Biochemist: The target is an ACT domain-containing protein from Chloroflexota, possibly just one domain of it: MRVTQISVFLENRPGRLANLLQVLAQAKVNLRALSLADTADFGIARIIVADTAAAMEAIRRAGLTAATTEVLRVEVPDVPGGLENTIVVPLAEAGVNIEYLYAHSGRPSERAEVVLKVDRLEKAEQVLKDRLANGA
The starting binder is an 80-residue minibinder: SKLEKRIKRLERGFEKLSQMFPEDRYPLLAEAFALLTEMFEEGASKEEVLEELKKFLAEHPDDPNGVHKAIIAVAKAAMQ

Co-folded model of the target and the binder:
Amino acid sequence: MRVTQISVFLENRPGRLANLLQVLAQAKVNLRALSLADTADFGIARIIVADTAAAMEAIRRAGLTAATTEVLRVEVPDVPGGLENTIVVPLAEAGVNIEYLYAHSGRPSERAEVVLKVDRLEKAEQVLKDRLANGA
Amino acid sequence: SKLEKRIKRLERGFEKLSQMFPEDRYPLLAEAFALLTEMFEEGASKEEVLEELKKFLAEHPDDPNGVHKAIIAVAKAAMQ
Repeated sequence: MRVTQISVFLENRPGRLANLLQVLAQAKVNLRALSLADTADFGIARIIVADTAAAMEAIRRAGLTAATTEVLRVEVPDVPGGLENTIVVPLAEAGVNIEYLYAHSGRPSERAEVVLKVDRLEKAEQVLKDRLANGA
Repeated sequence: SKLEKRIKRLERGFEKLSQMFPEDRYPLLAEAFALLTEMFEEGASKEEVLEELKKFLAEHPDDPNGVHKAIIAVAKAAMQ
């Protein structure tokens, strides 16, 4: 359930995301999820990769600013209300704040994967594990 | 006002940095924000702000995540 996310600071300028993706491709790092959180001046590229250590080294050598964060990867039913019933409502009822959420890569199927950052990681993990155990 | 807009841009930039860096970076971020805010309120030039910011950051040389570059970029954007 817990996975490591890399956050990369990007100025909101043409070519900055392409440079990041090129750095990862040259290091032969497979990208599993990508989300871009923008403001007028900056973006944060949030990525999940197969080899976190290799990605961080390549990013650092490219002179990019990056950090790692623990996030949750959760499978949800790919149906109307699946995200709401599996994640959003249970966490809200437990008093856990979702800071952000984005899709993990994959094709449409019976199940989808999402990545979420929460304010109370251990509590969120417990709530979601209990929900999945009882979700029949 | 121009000053209020600059401070709001600075705040949004530092909120983004807080979202991506671990909590042990928060004292550095807080000090940099306070320095920049004070200099904006005093009407310091862009060159003066960047010079003082770089002097402040040089006092914190351990930067494995490259946070110094991000702080400088945020300051530059707020002064545009």
Where on the target does it sit?

Structural biologist: On a mostly greasy patch. Strands supply the target's Ser7, Val8, Phe9, Glu11, Phe42, Ile44, Arg46, Ala66 and Ala67; loops add Arg13, Thr39, Asp41, Gly63, Leu64 and Thr65; Met56, Ile59 and Arg60 come from helices. The binder covers it with helix 1, helix 4 and the loop residues Phe21, Asn65 and Gly66. At the centre, binder Met20 and Leu17 cover Phe9. Every structure and outcome we discuss is computed, not measured, so whether any design really binds is unknown.

Biochemist: Start with A77I, near the end of helix 4. Is this candidate an improvement over the template for binding the target?

Structural biologist: No, it's a predicted step backward. Ala77 sits against the target's Asp41. The Ile77 model is too uncertain to read contacts from, though a bulky greasy side chain beside an acid is a plausible mismatch. The template stays as it was.

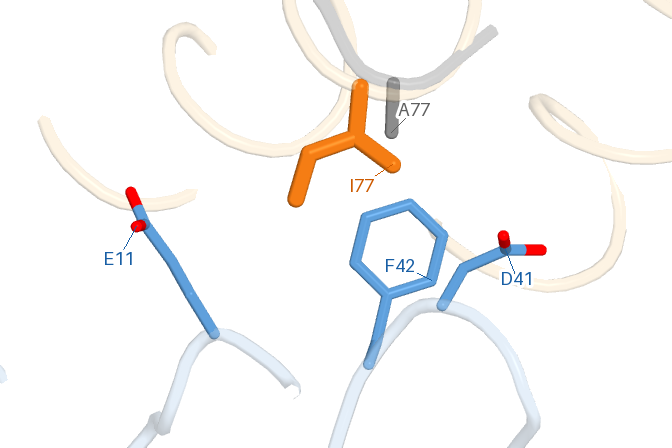
A77I in close-up, with the old side chain in gray, the new one in orange and the target's Glu11, Asp41 and Phe42 in blue. Each close-up shows one of several predicted models, with close polar atoms joined by dashes; the text follows the consensus of the predictions, so the two can differ.

Biochemist: Next, a pair: G66L in the loop before helix 4, and A73P within that helix. How do they look for binding?

Structural biologist: Poor; predicted binding deteriorates sharply. Gly66 gives a backbone hydrogen bond to Thr65, and Ala73 rests on Phe9 and Glu11. Neither replacement has a reliable modelled placement. Proline tends to disrupt helices, which may contribute, but the two changes can't be separated. The template is unchanged.

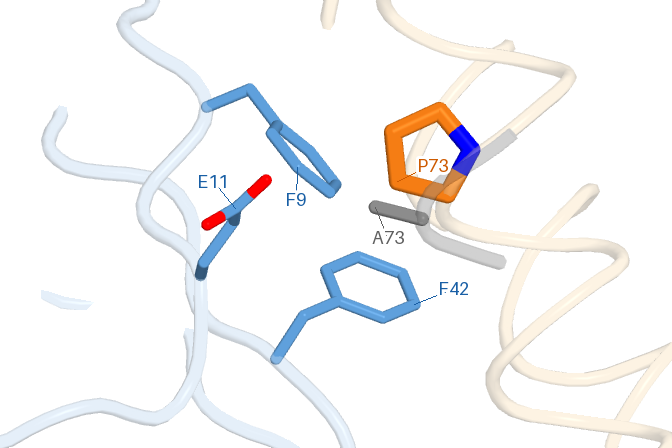
A73P in close-up, with the target's Phe9, Glu11 and Phe42.

Biochemist: A70G trims a helix 4 residue that touches the target's Phe9 and Thr65. Is binding impaired?

Structural biologist: Not at all; it's predicted to be enhanced. Gly70 gives up the side-chain contacts, but its backbone now hydrogen-bonds to Thr65. Elsewhere, Arg12 gains a salt bridge with Asp41, and Lys16 moves away from the like-charged Arg46, while Lys69 loses a hydrogen bond to Gly63's backbone. Perhaps the smaller residue allows a closer approach. Gly70 joins the template.

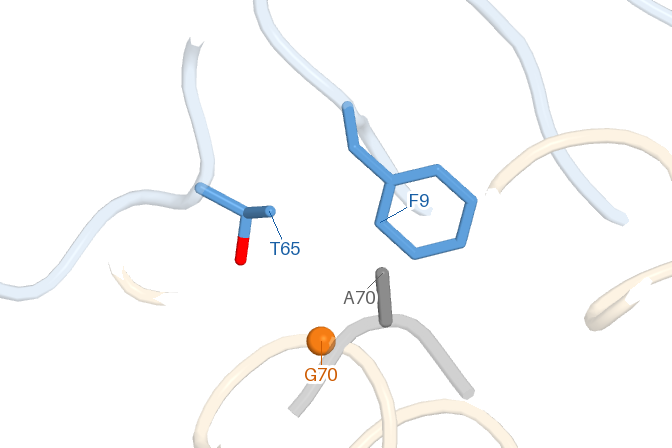
A70G in close-up, with the target's Phe9 and Thr65.

Biochemist: Also in helix 4, is V74A likely to strengthen binding?

Structural biologist: No, it probably weakens it, and by a large margin. Val74 touches both Phe9 and Phe42; Ala74 keeps only Phe42. The likely reason is lost greasy surface against two aromatic rings. Val74 stays.

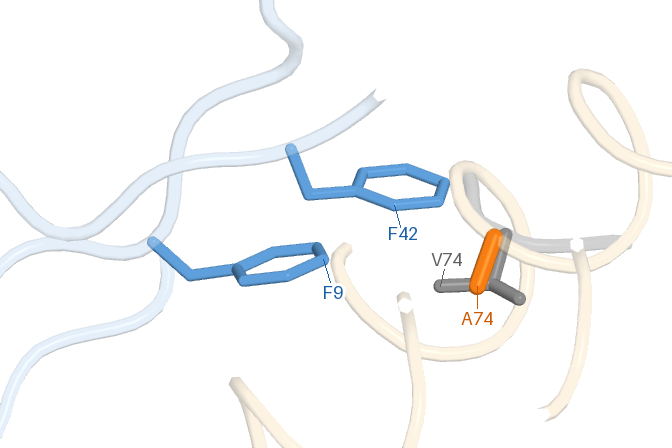
V74A in close-up, with the target's Phe9 and Phe42.

Biochemist: Now Q19E on helix 1 together with G66N in the loop. Assuming this candidate were built, would it beat the template at binding the target?

Structural biologist: Most likely, yes, according to the predictions. Glu19 keeps Gln19's contact with Ile44 and adds a salt bridge to Arg46, a sensible pairing of charges. Asn66 keeps the backbone hydrogen bond to Thr65, while its side chain adds hydrogen bonds to the backbones of Arg60 and Leu64. The pair doesn't show which change matters more. Both enter the template.

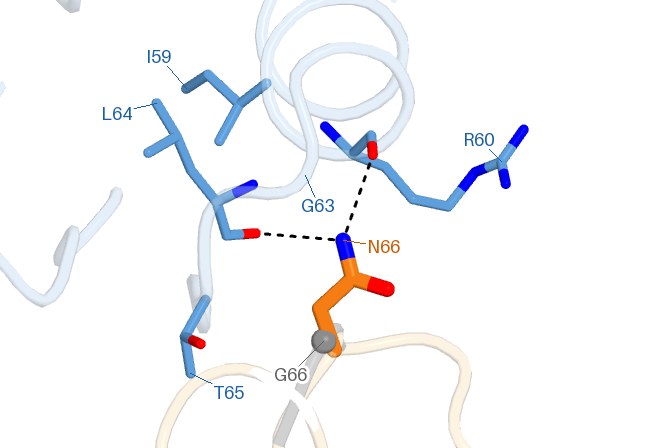
G66N in close-up, with the target's Ile59, Arg60, Gly63, Leu64 and Thr65.

Biochemist: R12E on helix 1 and F21E in the loop after it put in two acids. Is this candidate an improvement over the template?

Structural biologist: No, it's a step backward in the predictions. Arg12 had a salt bridge with Asp41, and Phe21 covered Thr65, Ala66 and Ala67. Neither glutamate holds a lasting contact, and the binder adopts a different pose. Acid facing Asp41 and charge replacing an aromatic ring are both plausible problems, but their shares are unknown. The template stands.

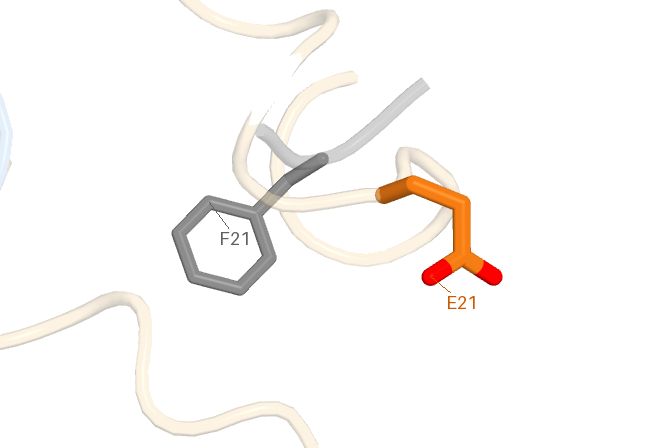
F21E in close-up, with the old binder laid onto the new pose and no target residue close enough to be drawn.

Biochemist: Back to position 66 with N66I. How does it look for binding?

Structural biologist: Poor; a large predicted loss. Asn66's side chain hydrogen-bonds to the backbones of Arg60 and Leu64, which isoleucine's cannot do. The new side chain isn't placed with confidence, so that lost polarity is only a likely explanation. Asn66 remains.

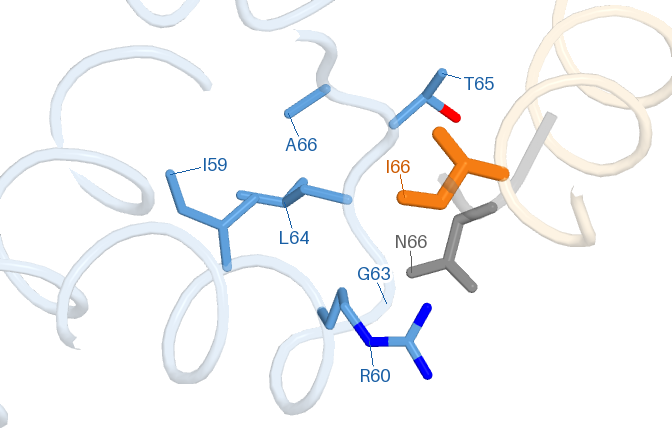
N66I in close-up, with the target's Ile59, Arg60, Gly63, Leu64, Thr65 and Ala66.

Biochemist: A73L enlarges a helix 4 residue that, in the current template, has no lasting contact with the target. Is binding impaired?

Structural biologist: No, it's predicted to improve. Leu73 reaches Phe42 and the target's Glu11, at the cost of Met20's contact with Thr65. Extra greasy surface against Phe42 is the probable benefit. Leu73 is carried forward.

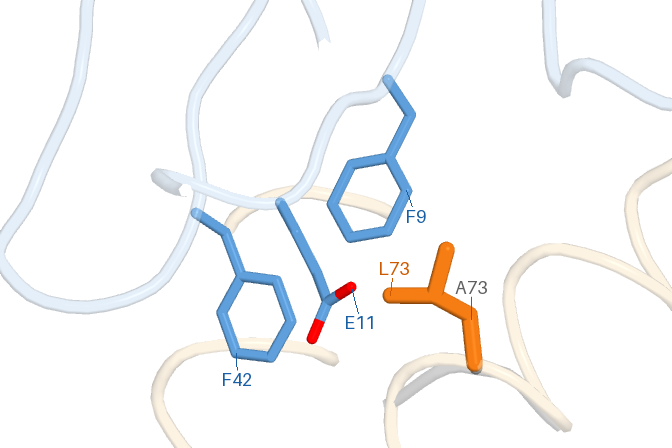
A73L in close-up, with the target's Phe9, Glu11 and Phe42.

Biochemist: R12P and L17A both fall on helix 1. Are they likely to strengthen binding?

Structural biologist: No, they probably weaken it badly. Arg12 pairs with Asp41, and Leu17 lies against Phe9. The model gives no trustworthy position for either new residue. A proline in the helix and a trimmed greasy contact are both suspects, and nothing here separates them. The template is kept.

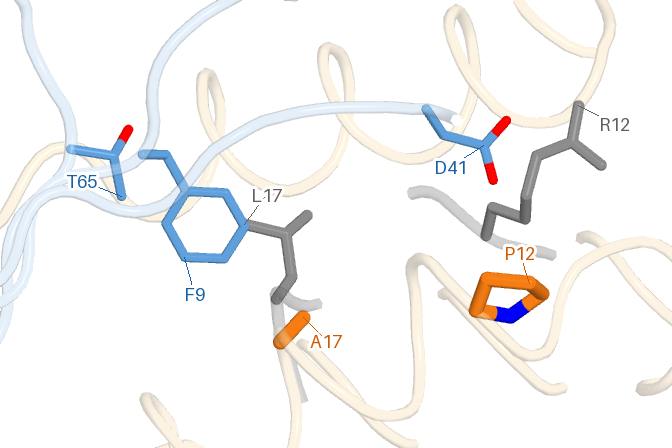
R12P and L17A in close-up, with the target's Phe9, Asp41 and Thr65.

Biochemist: G13R on helix 1 comes with N66Q in the loop. If this candidate were built, would it beat the template?

Structural biologist: Probably not; it's predicted to fall far short. Gly13 only grazes Phe9 and Phe42. Arg13 in the binder forms a salt bridge with Asp41, but Arg9 loses its own. Gln66 keeps the backbone hydrogen bond to Thr65 yet loses the side-chain ones to Arg60 and Leu64. The new charge pair may simply replace the old one. Neither change is adopted.

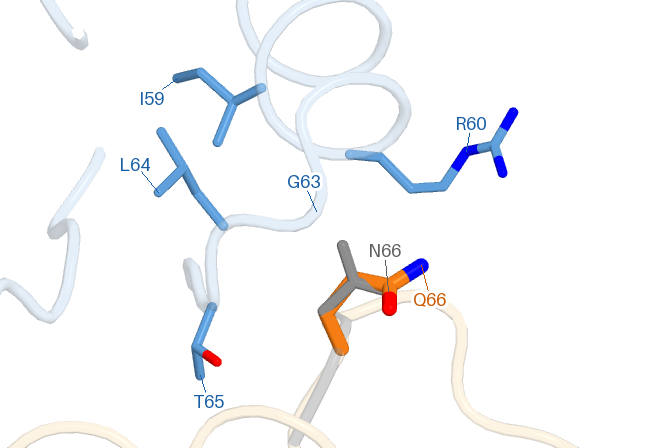
N66Q in close-up, with the target's Ile59, Arg60, Gly63, Leu64 and Thr65.

Biochemist: F21Y keeps the ring and adds a hydroxyl. Is that an improvement over the template?

Structural biologist: No, it's a long step backward in the predictions. Tyr21 hydrogen-bonds to Ala66's backbone and still touches Ala67, but loses Thr65 and Phe21's packing on Ala66. Asn65 also loses its side-chain hydrogen bond to Ala66's backbone. The added polar group may disturb that arrangement, though the contacts don't fully account for so large a drop. Phe21 stays.

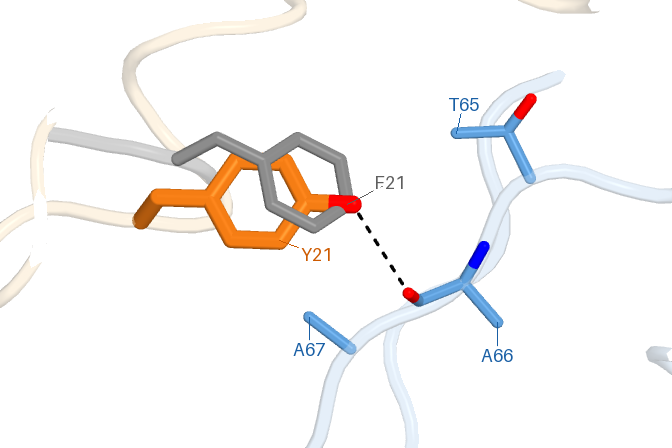
F21Y in close-up, with the target's Thr65, Ala66 and Ala67.

Biochemist: How does N66R look for binding?

Structural biologist: Poor; predicted binding deteriorates markedly. The modelled arginine has no dependable position, so its contacts can't be compared with Asn66's hydrogen bonds. Its greater size and positive charge, with the target's Arg60 nearby, may suit this spot badly. The template keeps Asn66.

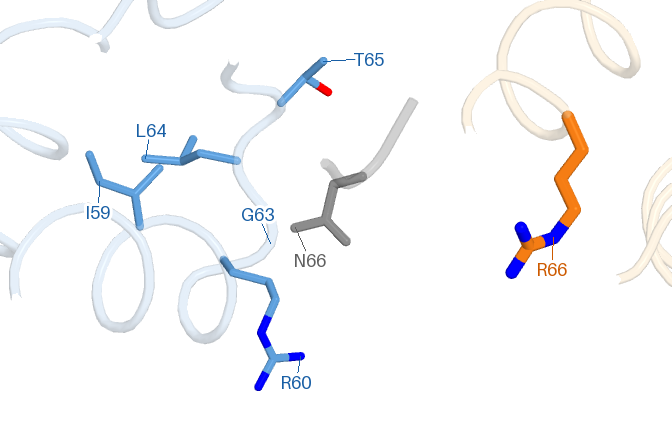
N66R in close-up, laid onto the earlier design's pose, with the target's Ile59, Arg60, Gly63, Leu64 and Thr65.

Biochemist: L17Y and E19P change helix 1 where it meets Phe9 and Ile44. Is binding impaired?

Structural biologist: Yes, severely, by prediction. Leu17 had been on Phe9 and Glu19 on Ile44; neither replacement is placed reliably. Proline's poor fit within a helix is a reasonable suspicion, but tyrosine's effect can't be isolated. Both changes are dropped.

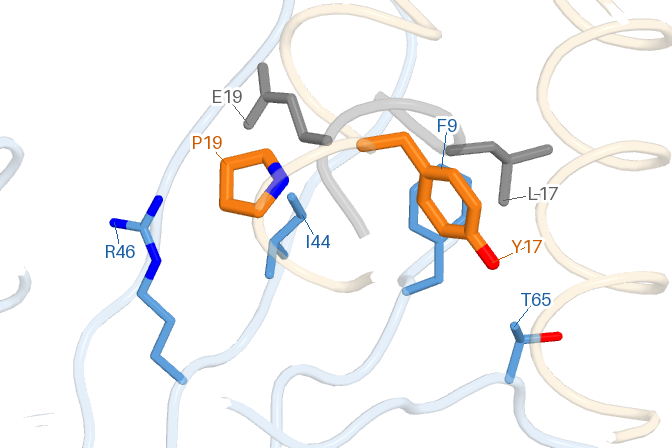
L17Y and E19P in close-up, with the target's Phe9, Ile44, Arg46 and Thr65.

Biochemist: K16L swaps a charged helix 1 residue for a greasy one. Is it likely to strengthen binding?

Structural biologist: No, it's probably neutral. Lys16 already lies along Phe9, Thr39, Phe42 and Ile44. Leu16 touches all four plus Gly43, while Glu19 loses Ile44. Lysine's long hydrocarbon chain probably does much of what leucine would. The template keeps Lys16.

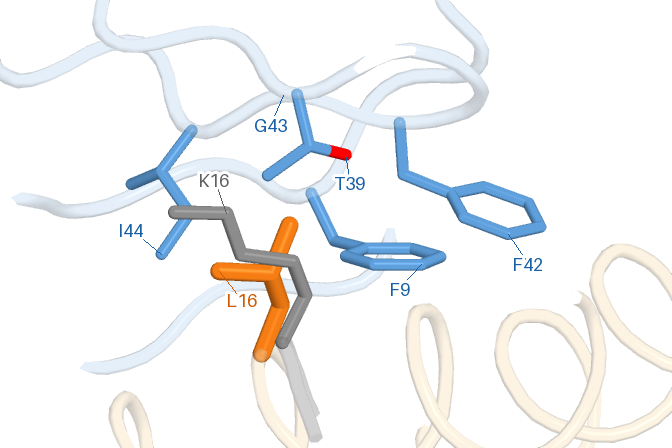
K16L in close-up, with the target's Phe9, Thr39, Phe42, Gly43 and Ile44.

Biochemist: Helix 4 again, with K69R and L73N together. Would this candidate, if built, beat the template?

Structural biologist: Probably not; the predictions have it falling short. Arg69 stays on Gly63 and adds a hydrogen bond to its backbone. Asn73 loses Phe42 and only grazes the target's Glu11. A polar side chain in place of leucine is the likelier weakness, though the pair leaves this unproven. The template is unchanged.

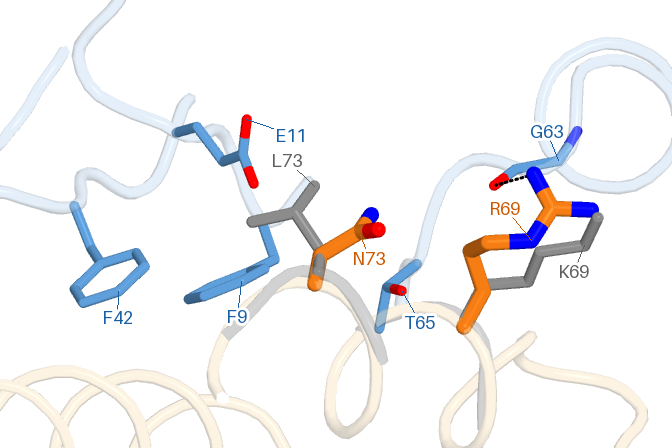
K69R and L73N in close-up, with the target's Phe9, Glu11, Phe42, Gly63 and Thr65.

Biochemist: N66G restores the original loop residue on its own. Is it an improvement over the template?

Structural biologist: No, it's a large predicted step backward. The backbone hydrogen bond to Thr65 survives, but the side-chain bonds to Arg60 and Leu64 go, as does the packing on Gly63 and Leu64. Here the change is isolated, so asparagine's side chain appears to matter in its own right. Asn66 stays.

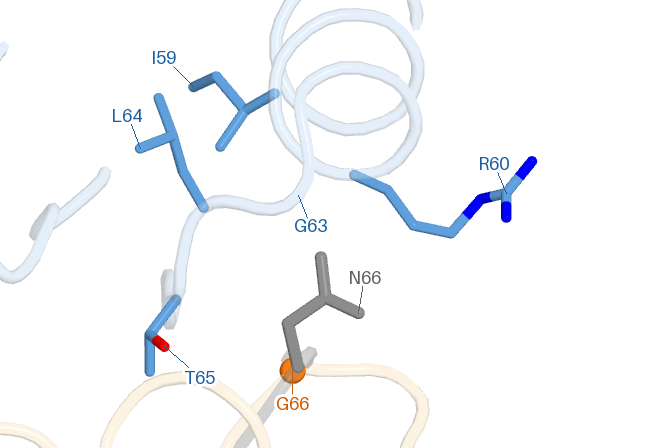
N66G in close-up, with the target's Ile59, Arg60, Gly63, Leu64 and Thr65.

Biochemist: How does E19A, on helix 1, look for binding?

Structural biologist: Poor; predicted binding weakens. Glu19 rests on Ile44, whereas Ala19 hardly reaches it. The shorter side chain probably covers too little. Glu19 is retained.

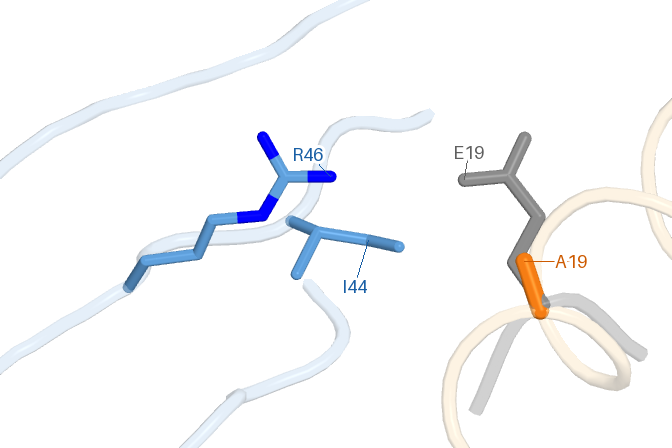
E19A in close-up, with the target's Ile44 and Arg46.

Biochemist: K5R lies near the start of helix 1. Is binding impaired?

Structural biologist: No, it's predicted to be preserved. Neither Lys5 nor Arg5 has a lasting contact with the target, and both are positively charged, so little change is unsurprising. The template keeps Lys5.

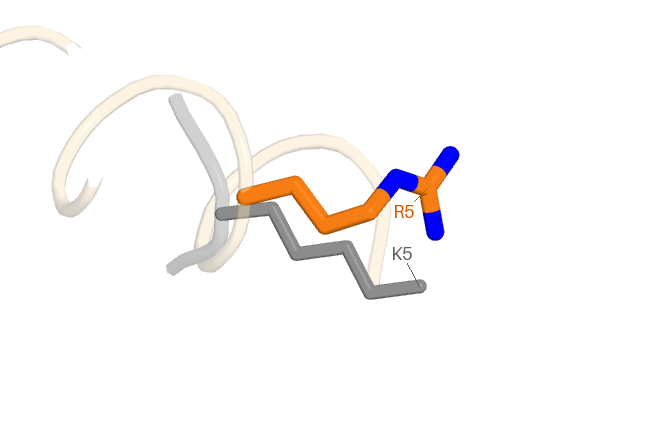
K5R in close-up, with no target residue close enough to be drawn.

Biochemist: E19G on helix 1 is paired with A77S on helix 4. Are they likely to strengthen binding?

Structural biologist: No, they probably weaken it. Gly19 loses Ile44, while Ser77 keeps Ala77's contact with Phe42. Met20 gains Thr65 and Ala67, but Lys16 loses Phe42. The missing side chain at 19 is the likelier cause, in line with E19A, though the pair doesn't prove it. The template stands.

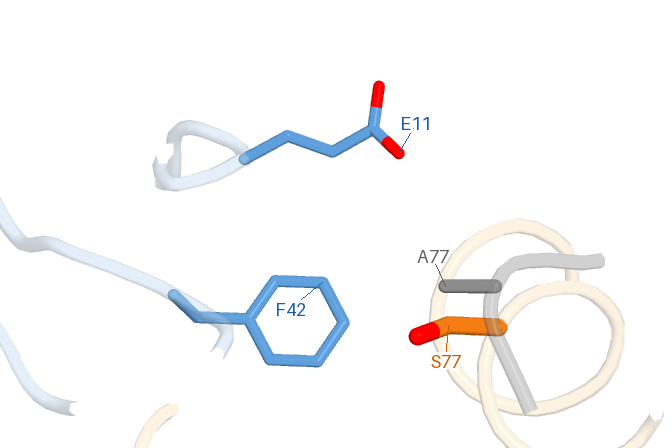
A77S in close-up, with the target's Glu11 and Phe42.

Biochemist: So which design ends up best?

Structural biologist: The template carrying Q19E, G66N, A70G and A73L, predicted to be far better than the start: SKLEKRIKRLERGFEKLSEMFPEDRYPLLAEAFALLTEMFEEGASKEEVLEELKKFLAEHPDDPNNVHKGIILVAKAAMQ

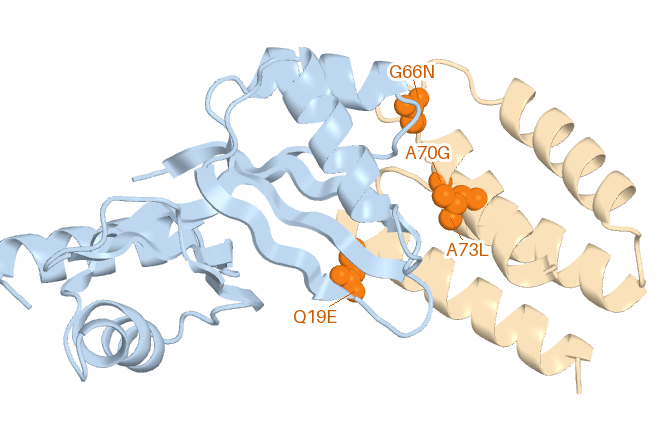
The whole final complex, with the target in pale blue, the binder in pale orange and the side chains that differ from the start as orange spheres.

Biochemist: What does this target want from a binder?

Structural biologist: The predictions favor greasy side chains over Phe9 and Phe42. Val74 is the clearest case, since trimming it alone costs a lot. Leu73 helps, and Leu17 probably does, though it was only changed alongside other residues. Phe21 suits Thr65, Ala66 and Ala67, and even tyrosine is predicted to be much worse there.

Position 66 wants asparagine, whose side chain can hydrogen-bond to the backbones of Arg60 and Leu64. Glycine, isoleucine and arginine each fare far worse alone, as do leucine and glutamine in pairs. Position 70 favors glycine over alanine, with its backbone bonded to Thr65.

At position 19, glutamate beats alanine; its advantage over glutamine was never isolated. Arg9 and Arg12 suit the acidic Asp41, although no change tests either alone. Position 16 accepts lysine or leucine, and position 5 tolerates arginine.

Avoid bulk at 77, where isoleucine does worse than alanine. Be wary of proline in the helices and acids at 12 or 21: every such candidate is predicted to lose ground, but always with a second change present.